The target is a phage XkdN-like protein from Lachnospiraceae.

Target sequence: MNLAEKLMKLDRDKLKEIPTGEIEIKRLSEMIGEPFIVKCKALPGARYTEITAGIIGQDGEADFSKVYYVNTLLVTEGVVEPDLGDKTVQKHFSCASPKELAEMLFYGGDMQKVADLITVLSGYGDESEKKIKN

Starting minibinder sequence: MTANEREFAEIRAQLRPVAAEILGLKAIAERDGGLTPAEDEANFAAMSLLMKLIKEGQRVQALVDEERARQ

The two are predicted to dock like this:
């Protein structure tokens, strides 16, 4: 069976399924006494690019001071569980937005870890560096 | 300049051409209403490399900040 014939066996709806992954946030797991597992999804390439291009200033220089903010945006859109948009959970933690709840839950380096998973799920990562070197 | 400061400067130097390519492709997309398939592939590769270099730069910047705090 050739590649085209294999592709025709796929359901159109399964091709639209978004890659997902999980990461344990050990700080939170220790606090609650059981594994705290964050489920993330990929972002569409256009959306991922739109968010991450925000690191680049108009002078063409990367602005490292924007990296935390960009990671927060990736997390806000890419986290599936816990539901950062849940108003009851937000109210419980005195948060007014998904971004504030994310900042509460993913303290310090945890934000970067979750954003890194979303980056890999979205198809960006170590595997793509070779084009610039060539 | 410390070794860490030199490494950070080298990472920033590597970022310049990558960032310039991304901004150029963004301008092309705005002008043309999209990118060609070759330009899409170039954008994908450049964005992936950008994020890799940013992550390494963050690590090195933290080392530089730590050195400076000890002085």
């Amino acid at each position: 069976m050739n590649l085209a014939e294999k592709l025709m066996k796929l359901d159109r709806d399964k091709l639209k399924e978004i890659p997902t992954g999980e990461i344990e946030i050990k700080r939170l797991s220790e606090m609650i006494g059981e594994p705290f597992i964050v489920k993330c999804k990929a972002l569409p390439g256009a959306r991922y690019t739109e968010i991450t291009a925000g690191i680049i200033g108009q002078d063409g220089e990367a602005d490292f001071s924007k990296v935390y903010y960009v990671n927060t945006l990736l997390v806000t859109e890419g986290v599936v569980e816990p539901d950062l948009g849940d108003k009851t959970v937000q109210k419980h933690f005195s948060c007014a937005s998904p971004k504030e709840l994310a900042e509460m839950l993913f303290y310090g380096g945890d934000m970067q870890k979750v954003a890194d998973l979303i980056t890999v799920l979205s198809g960006y990562g170590d595997e793509s560096e070779k084009k610039i070197k060539n | 300049m410390t070794a860490n400061e030199r490494e950070f400067a080298e990472i920033r130097a590597q970022l310049r051409p990558v960032a310039a390519e991304i901004l150029g492709l963004k301008a092309i997309a705005e002008r043309d209403g999209g990118l060609t398939p070759a330009e899409d592939e170039a954008n994908f590769a450049a964005m992936s490399l950008l994020m890799k270099l940013i992550k390494e730069g963050q690590r090195v910047q933290a080392l530089v900040d730590e050195e400076r705090a000890r002085q």

All structures and binding outcomes here are computed predictions, not measurements.

## Candidate 1: A45K

How does A45K, in the binder's second helix, compare with the starting design, our first reference?

Prediction: It probably matches the reference. Neither alanine nor lysine makes steady contact with the target here. Binder Asn43 gains a hydrogen bond to target Thr49, without evident benefit. We keep Ala45.

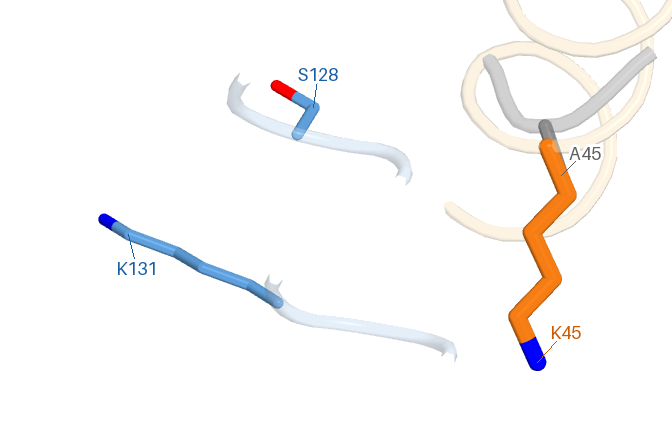
A45K with target Ser128 and Lys131, showing the old side chain in gray, the new in orange and target residues in blue. These views use one predicted model apiece and draw its polar contacts as dashes; the text counts only contacts that most of the models share.

## Candidate 2: L15Y

Does L15Y, in the first helix, make the binder stickier?

Prediction: No, it is expected to be far less sticky. Binder Leu15 rests against target Ala62 and Phe64, whereas the tyrosine variant cannot be placed reliably on the target. A large ring may not fit this hydrophobic spot, and Leu15 stays.

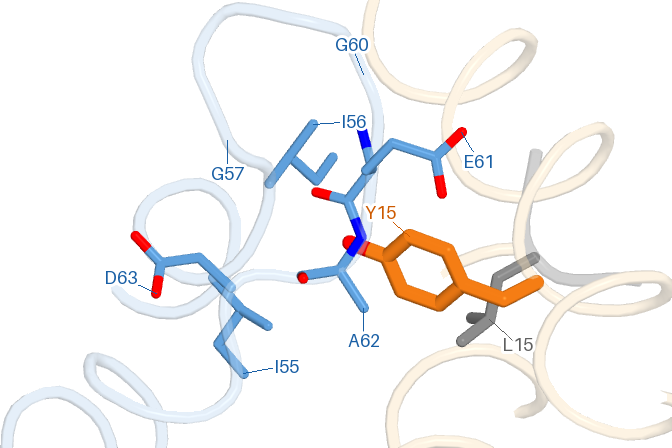
L15Y with target residues including Ile56, Glu61 and Ala62.

## Candidate 3: R12Y

Does R12Y, also in the first helix, give a stronger binder than the reference or a weaker one?

Prediction: A much weaker one, as modelled. Binder Arg12 only grazes target Phe64, yet with tyrosine no convincing complex emerges. So slight a contact does not explain so large a loss. We retain Arg12.

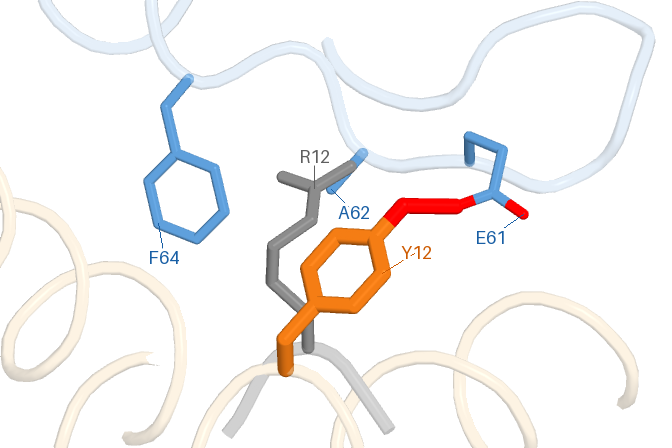
R12Y with target Glu61, Ala62 and Phe64.

## Candidate 4: I22V

What about I22V in the first helix: good idea or bad idea for binding?

Prediction: Neither, really; computed binding holds steady. Valine is one carbon smaller than isoleucine but still meets target Ile56, suggesting that the extra carbon adds little. The reference keeps Ile22.

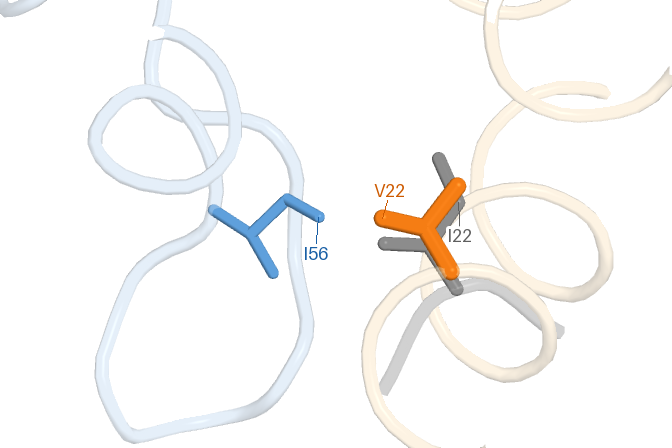
I22V with target Ile56.

## Candidate 5: S48Y

Does S48Y, in the second helix, improve the fit at the interface?

Prediction: No, predicted binding is about the same. Binder Ser48 brushes target Tyr124 and Gly125, while the new ring lies against Tyr124. A fuller contact need not bring a net gain, and the replacement is set aside.

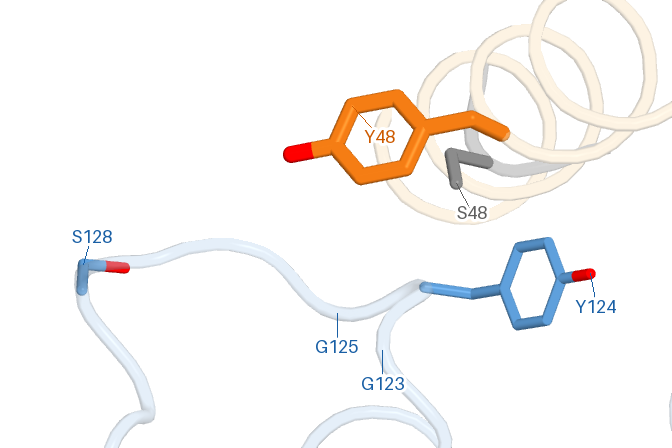
S48Y with target Gly123, Tyr124, Gly125 and Ser128.

## Candidate 6: Q58L

How does Q58L, in the second helix, fare against the reference?

Prediction: It probably performs about equally. Glutamine and leucine both lean on target Phe64 and Val67. Glutamine's methylene groups may already supply the nonpolar surface this patch needs, and we keep binder Gln58.

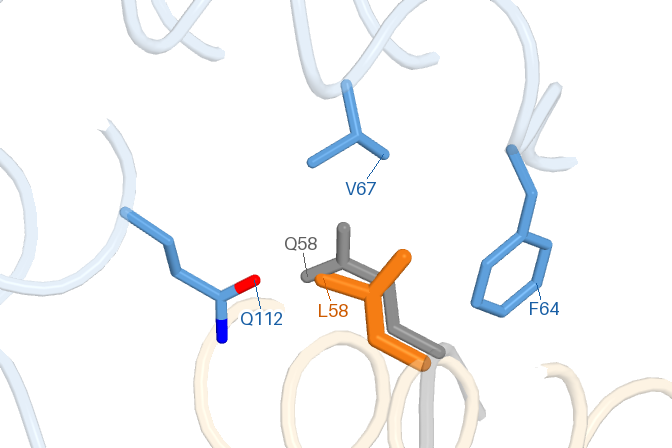
Q58L with target Phe64, Val67 and Gln112.

## Candidate 7: L23A

Is the binder stickier with L23A in its first helix?

Prediction: No, it is modelled as less sticky. Binder Leu23 reaches target Ile56, but alanine makes no lasting contact. A lone methyl group is probably too short to cover that hydrophobic side chain, so Leu23 remains.

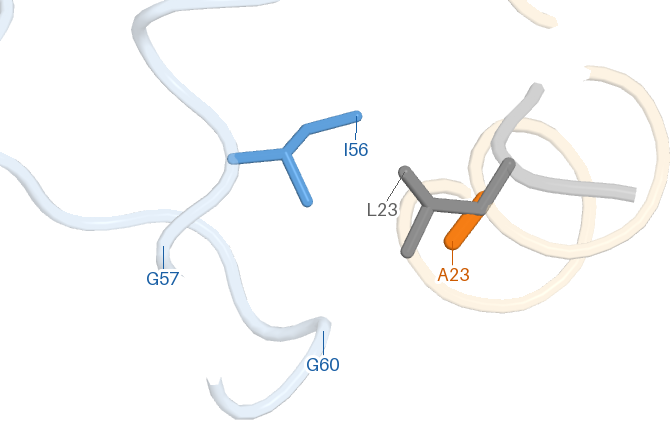
L23A with target Ile56, Gly57 and Gly60.

## Candidate 8: M47H

Which better describes M47H, in the second helix: stronger than the reference, or weaker?

Prediction: A far stronger binder is expected. Binder Met47 contacts target Thr49 and Tyr124. Histidine keeps both, adds target Ala53 and forms a hydrogen bond to target Thr52. Its compact ring seems to suit this partly polar helix surface, offering both a flat face for packing and a nitrogen to pair with the threonine hydroxyl. This candidate becomes the reference.

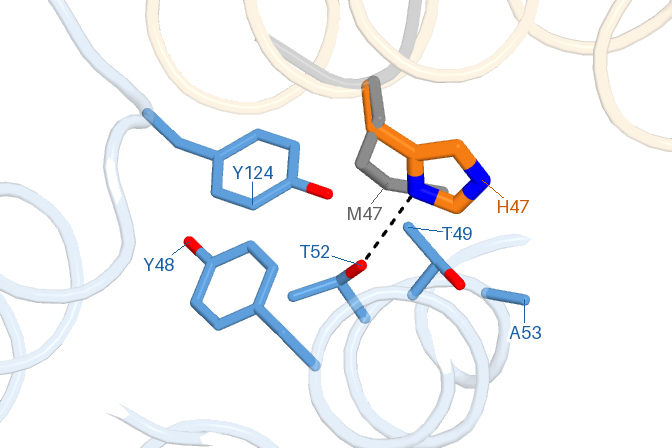
M47H with target Tyr48, Thr49, Thr52, Ala53 and Tyr124.

## Candidate 9: L15F

Is L15F, in the first helix, a good or a bad idea for binding?

Prediction: Predicted binding drops sharply. Binder Leu15 touches target Ala62 and Phe64; phenylalanine keeps Ala62 but trades Phe64 for Ile56 and Glu61. Elsewhere, binder Leu50 gains target Ile56, while binder His47 loses its hydrogen bond to target Thr52. Both rings tried at position 15 fare badly, which suggests a problem of size and shape. Leu15 stays.

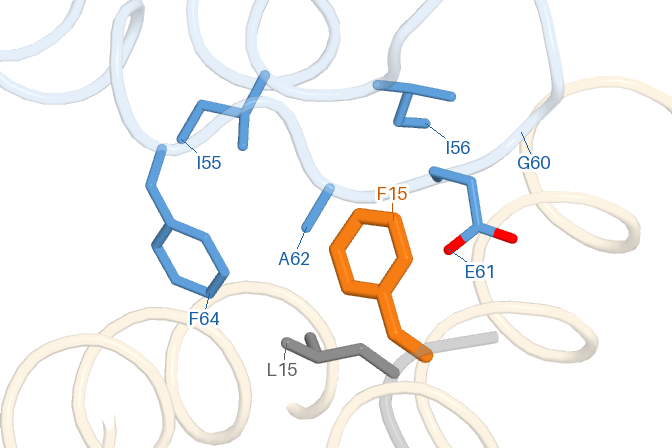
L15F with target residues including Ile56, Glu61, Ala62 and Phe64.

## Candidate 10: R16S

Does R16S, in the first helix, make the two surfaces more complementary?

Prediction: No, modelled binding hardly changes. Binder Arg16 lies against target Glu61 and forms a salt bridge with it, whereas serine offers a hydrogen bond. Binder Arg12 also loses its salt bridge to that glutamate. These charge pairs appear to be worth little, perhaps because water competes for them. We keep Arg16.

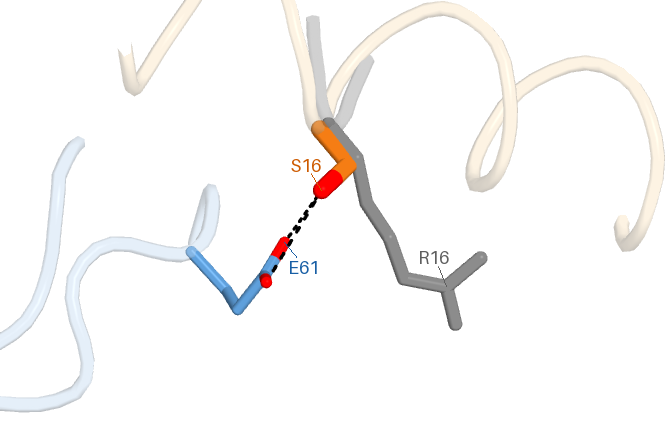
R16S with target Glu61.

## Candidate 11: Q58V

How does Q58V, in the second helix, measure up to the reference?

Prediction: They are probably level. Valine preserves the contacts with target Phe64 and Val67 but gives up the hydrogen bond that binder Gln58 makes to target Gln112 in this reference. Binder Lys55 gains packing against target Asp116. The lost bond seems dispensable, but with no gain the reference stands.

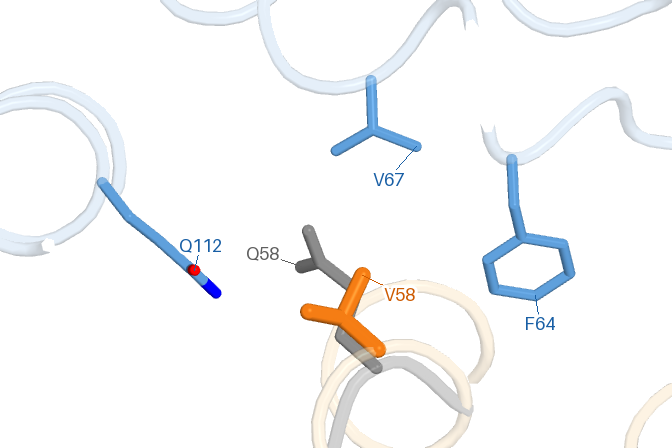
Q58V with target Phe64, Val67 and Gln112.

## Candidate 12: I22S, I54V and Q58V

Does I22S in the first helix, together with I54V and Q58V in the second, make the binder stickier?

Prediction: Yes, it is predicted to be stickier. Binder Ser22 only skims target Ile56, where isoleucine was in firm contact. Binder Val54 lets go of target Ile55, and binder Val58 lacks the hydrogen bond to target Gln112, but both positions still meet target Phe64 and Val67.

The binder also shifts. Its Phe44 and His47 leave target Tyr124 for target Tyr48, Phe44 adds target Ser122, and binder Arg12 loses its salt bridge to target Glu61. Smaller side chains may let the helices settle more favorably. Q58V alone is neutral and the other two are not tested singly, so no one replacement gets the credit. All three enter the new reference.

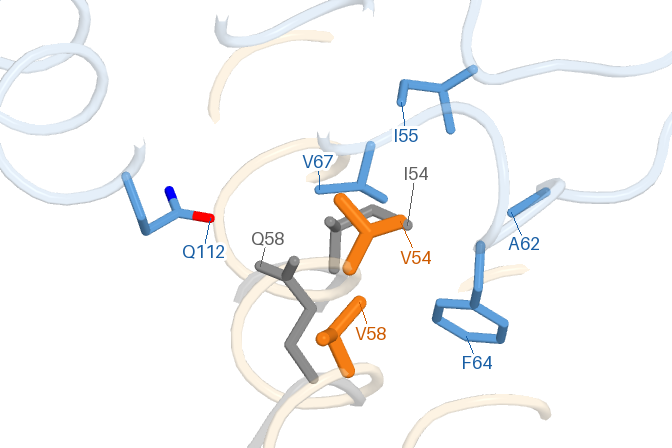
I54V and Q58V with target Ile55, Ala62, Phe64, Val67 and Gln112.

## Candidate 13: G57L

With G57L in the second helix, is the binder stronger or weaker?

Prediction: It is computed to be much weaker. Binder Gly57 scarcely reaches target Phe64. Leucine presses against that ring, but binder Leu15 and Val54 both lose it, and binder Met51 loses target Ile55. Although binder Arg16 gains contact with target Glu61, the added bulk probably wedges the hydrophobic surfaces apart. We retain Gly57.

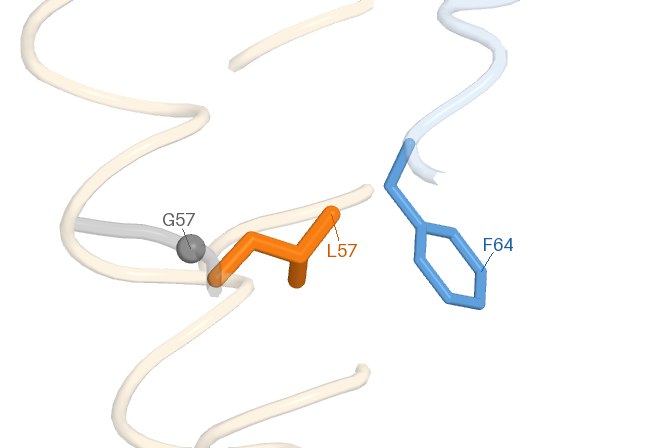
G57L with target Phe64.

## Candidate 14: H47F

Now H47F, in the second helix: good idea or bad?

Prediction: Expected binding falls steeply. Binder His47 sits against target Tyr48, Thr49 and Ala53, with hydrogen bonds to Thr52 and the Thr49 backbone. Phenylalanine can form neither bond, and it exchanges target Tyr48 for Tyr124.

As the binder shifts, its Phe44 moves from target Tyr48 and Ser122 to Tyr124, its Ser48 hydrogen-bonds to the Tyr124 backbone, and its Leu50 loses target Ile55. Histidine's polar atoms apparently help position the helix, so His47 stays.

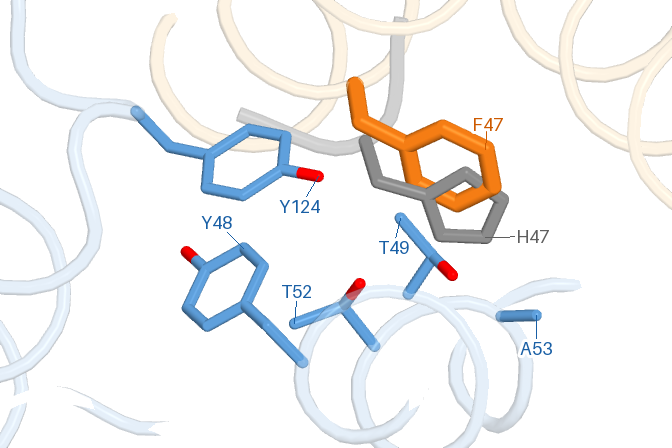
H47F with target Tyr48, Thr49, Thr52, Ala53 and Tyr124.

## Candidate 15: R16E

Does R16E, a charge reversal in the first helix, improve complementarity?

Prediction: No, computed binding is essentially unchanged. In this reference binder Arg16 hardly meets target Glu61, and glutamate has no stable contact, so the like charges can probably stay apart. Binder Val54 gains target Ile55 while binder His47 loses target Tyr48. The replacement is not carried forward.

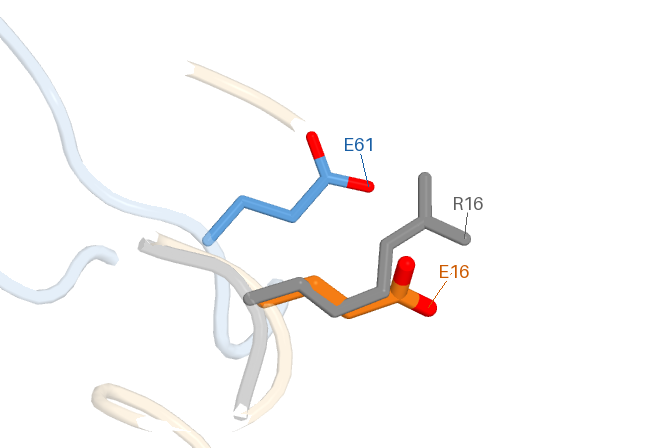
R16E with target Glu61.

## Candidate 16: V54E

How does V54E, in the second helix, compare with the reference?

Prediction: It probably falls far short. Binder Val54 nestles against target Phe64 and Val67, and with glutamate the binder finds no dependable placement. Burying a charge against these nonpolar side chains is likely to be costly. We keep Val54.

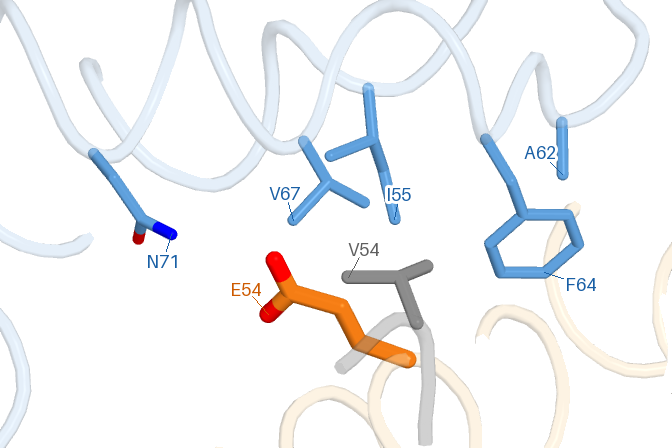
V54E with target Ile55, Ala62, Phe64, Val67 and Asn71.

## Candidate 17: H47F, V54I and V58L

Do H47F, V54I and V58L, all in the second helix, make the binder stickier?

Prediction: No, it is modelled as far less sticky. In the reference, binder His47 hydrogen-bonds to target Thr49 and Thr52, and the two valines cover target Phe64 and Val67. The candidate's complex is too uncertain for contacts to be assigned. H47F is very damaging alone and could account for the loss; the share of the other two is unknown. None is kept.

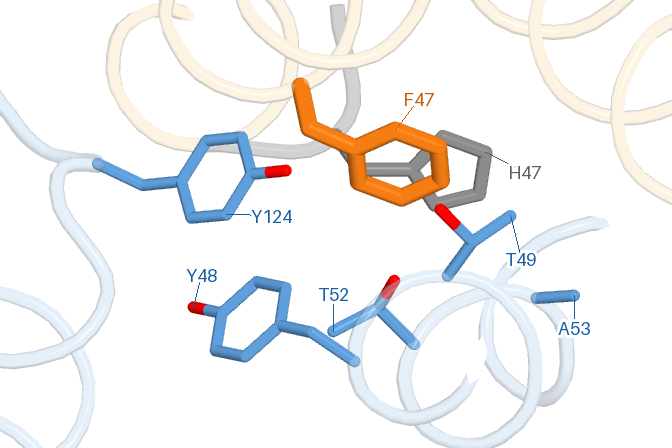
H47F, one of this candidate's replacements, with target Tyr48, Thr49, Thr52, Ala53 and Tyr124.

## Candidate 18: A19T

Does A19T, in the first helix, yield a stronger binder or a weaker one?

Prediction: A stronger one is expected. Binder Ala19 contacts target Ile56. Threonine keeps that contact, adds target Ala62 and hydrogen-bonds to the backbone of target Gly60. With both a methyl and a hydroxyl, it seems well matched to a loop offering nonpolar side chains and an accessible backbone. This candidate becomes the reference.

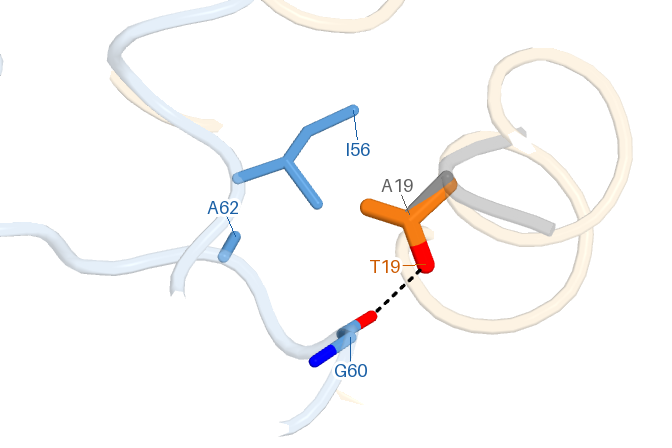
A19T with target Ile56, Gly60 and Ala62.

## Candidate 19: H47F

With binder Thr19 in place, is H47F a good or a bad idea?

Prediction: Modelled binding drops a long way. Binder His47 meets target Tyr48, Thr49 and Ala53 and hydrogen-bonds to Thr52. Phenylalanine touches target Thr49, Thr52, Ala53 and Tyr124 but cannot make that bond.

Binder Phe44 again trades target Tyr48 and Ser122 for Tyr124, and binder Leu50 loses target Ile55. New contacts from binder Arg16 to target Glu61 and from binder Met51 to target Tyr48 do not compensate. Packing alone seems a poor substitute for histidine's polar contact, and His47 remains.

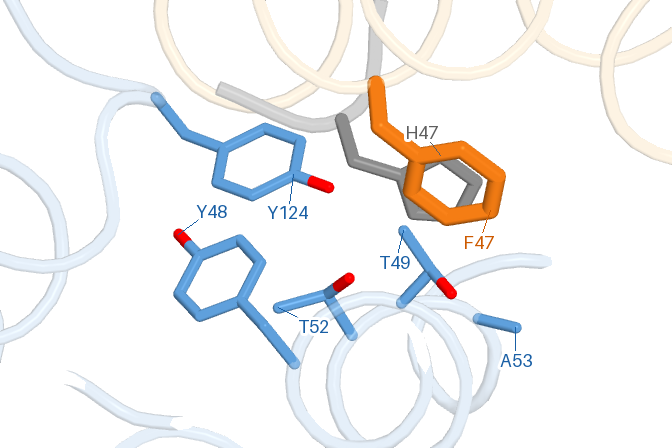
H47F in the Thr19 binder, with target Tyr48, Thr49, Thr52, Ala53 and Tyr124.

## What this target wants

The best design overall is candidate 18, which carries A19T, I22S, M47H, I54V and Q58V and is predicted to bind far better than the start.

Final sequence: MTANEREFAEIRAQLRPVTAESLGLKAIAERDGGLTPAEDEANFAAHSLLMKLVKEGVRVQALVDEERARQ

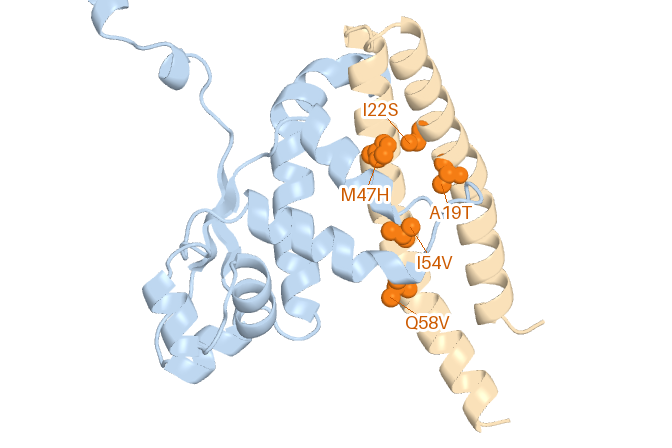
The final complex, with the target in pale blue, the binder in pale orange and side chains that differ from the start as orange spheres.

The predictions favor a largely hydrophobic interface with well-placed hydrogen bonds. The clearest preference is for histidine at binder position 47, bonded to target Thr52; methionine and phenylalanine both do far worse. Threonine at position 19 adds a bond to the backbone of target Gly60.

Around target Phe64, they favor modest side chains on the binder: leucine at 15, valine at 54 and 58 (adopted together with serine at 22), and glycine at 57. Position 23 benefits from leucine's reach to target Ile56. Binder Phe8, Phe44, Leu50 and Met51 add packing, and binder Lys55 forms a salt bridge with target Asp116, though no candidate tests these residues.

The predictions argue against tyrosine at binder position 12, aromatic rings at 15, alanine at 23, a negative charge at 54 and bulk at 57. They are largely indifferent to the single replacements tried at 16, 22, 45, 48 and 58, making these the likeliest places to tolerate variation.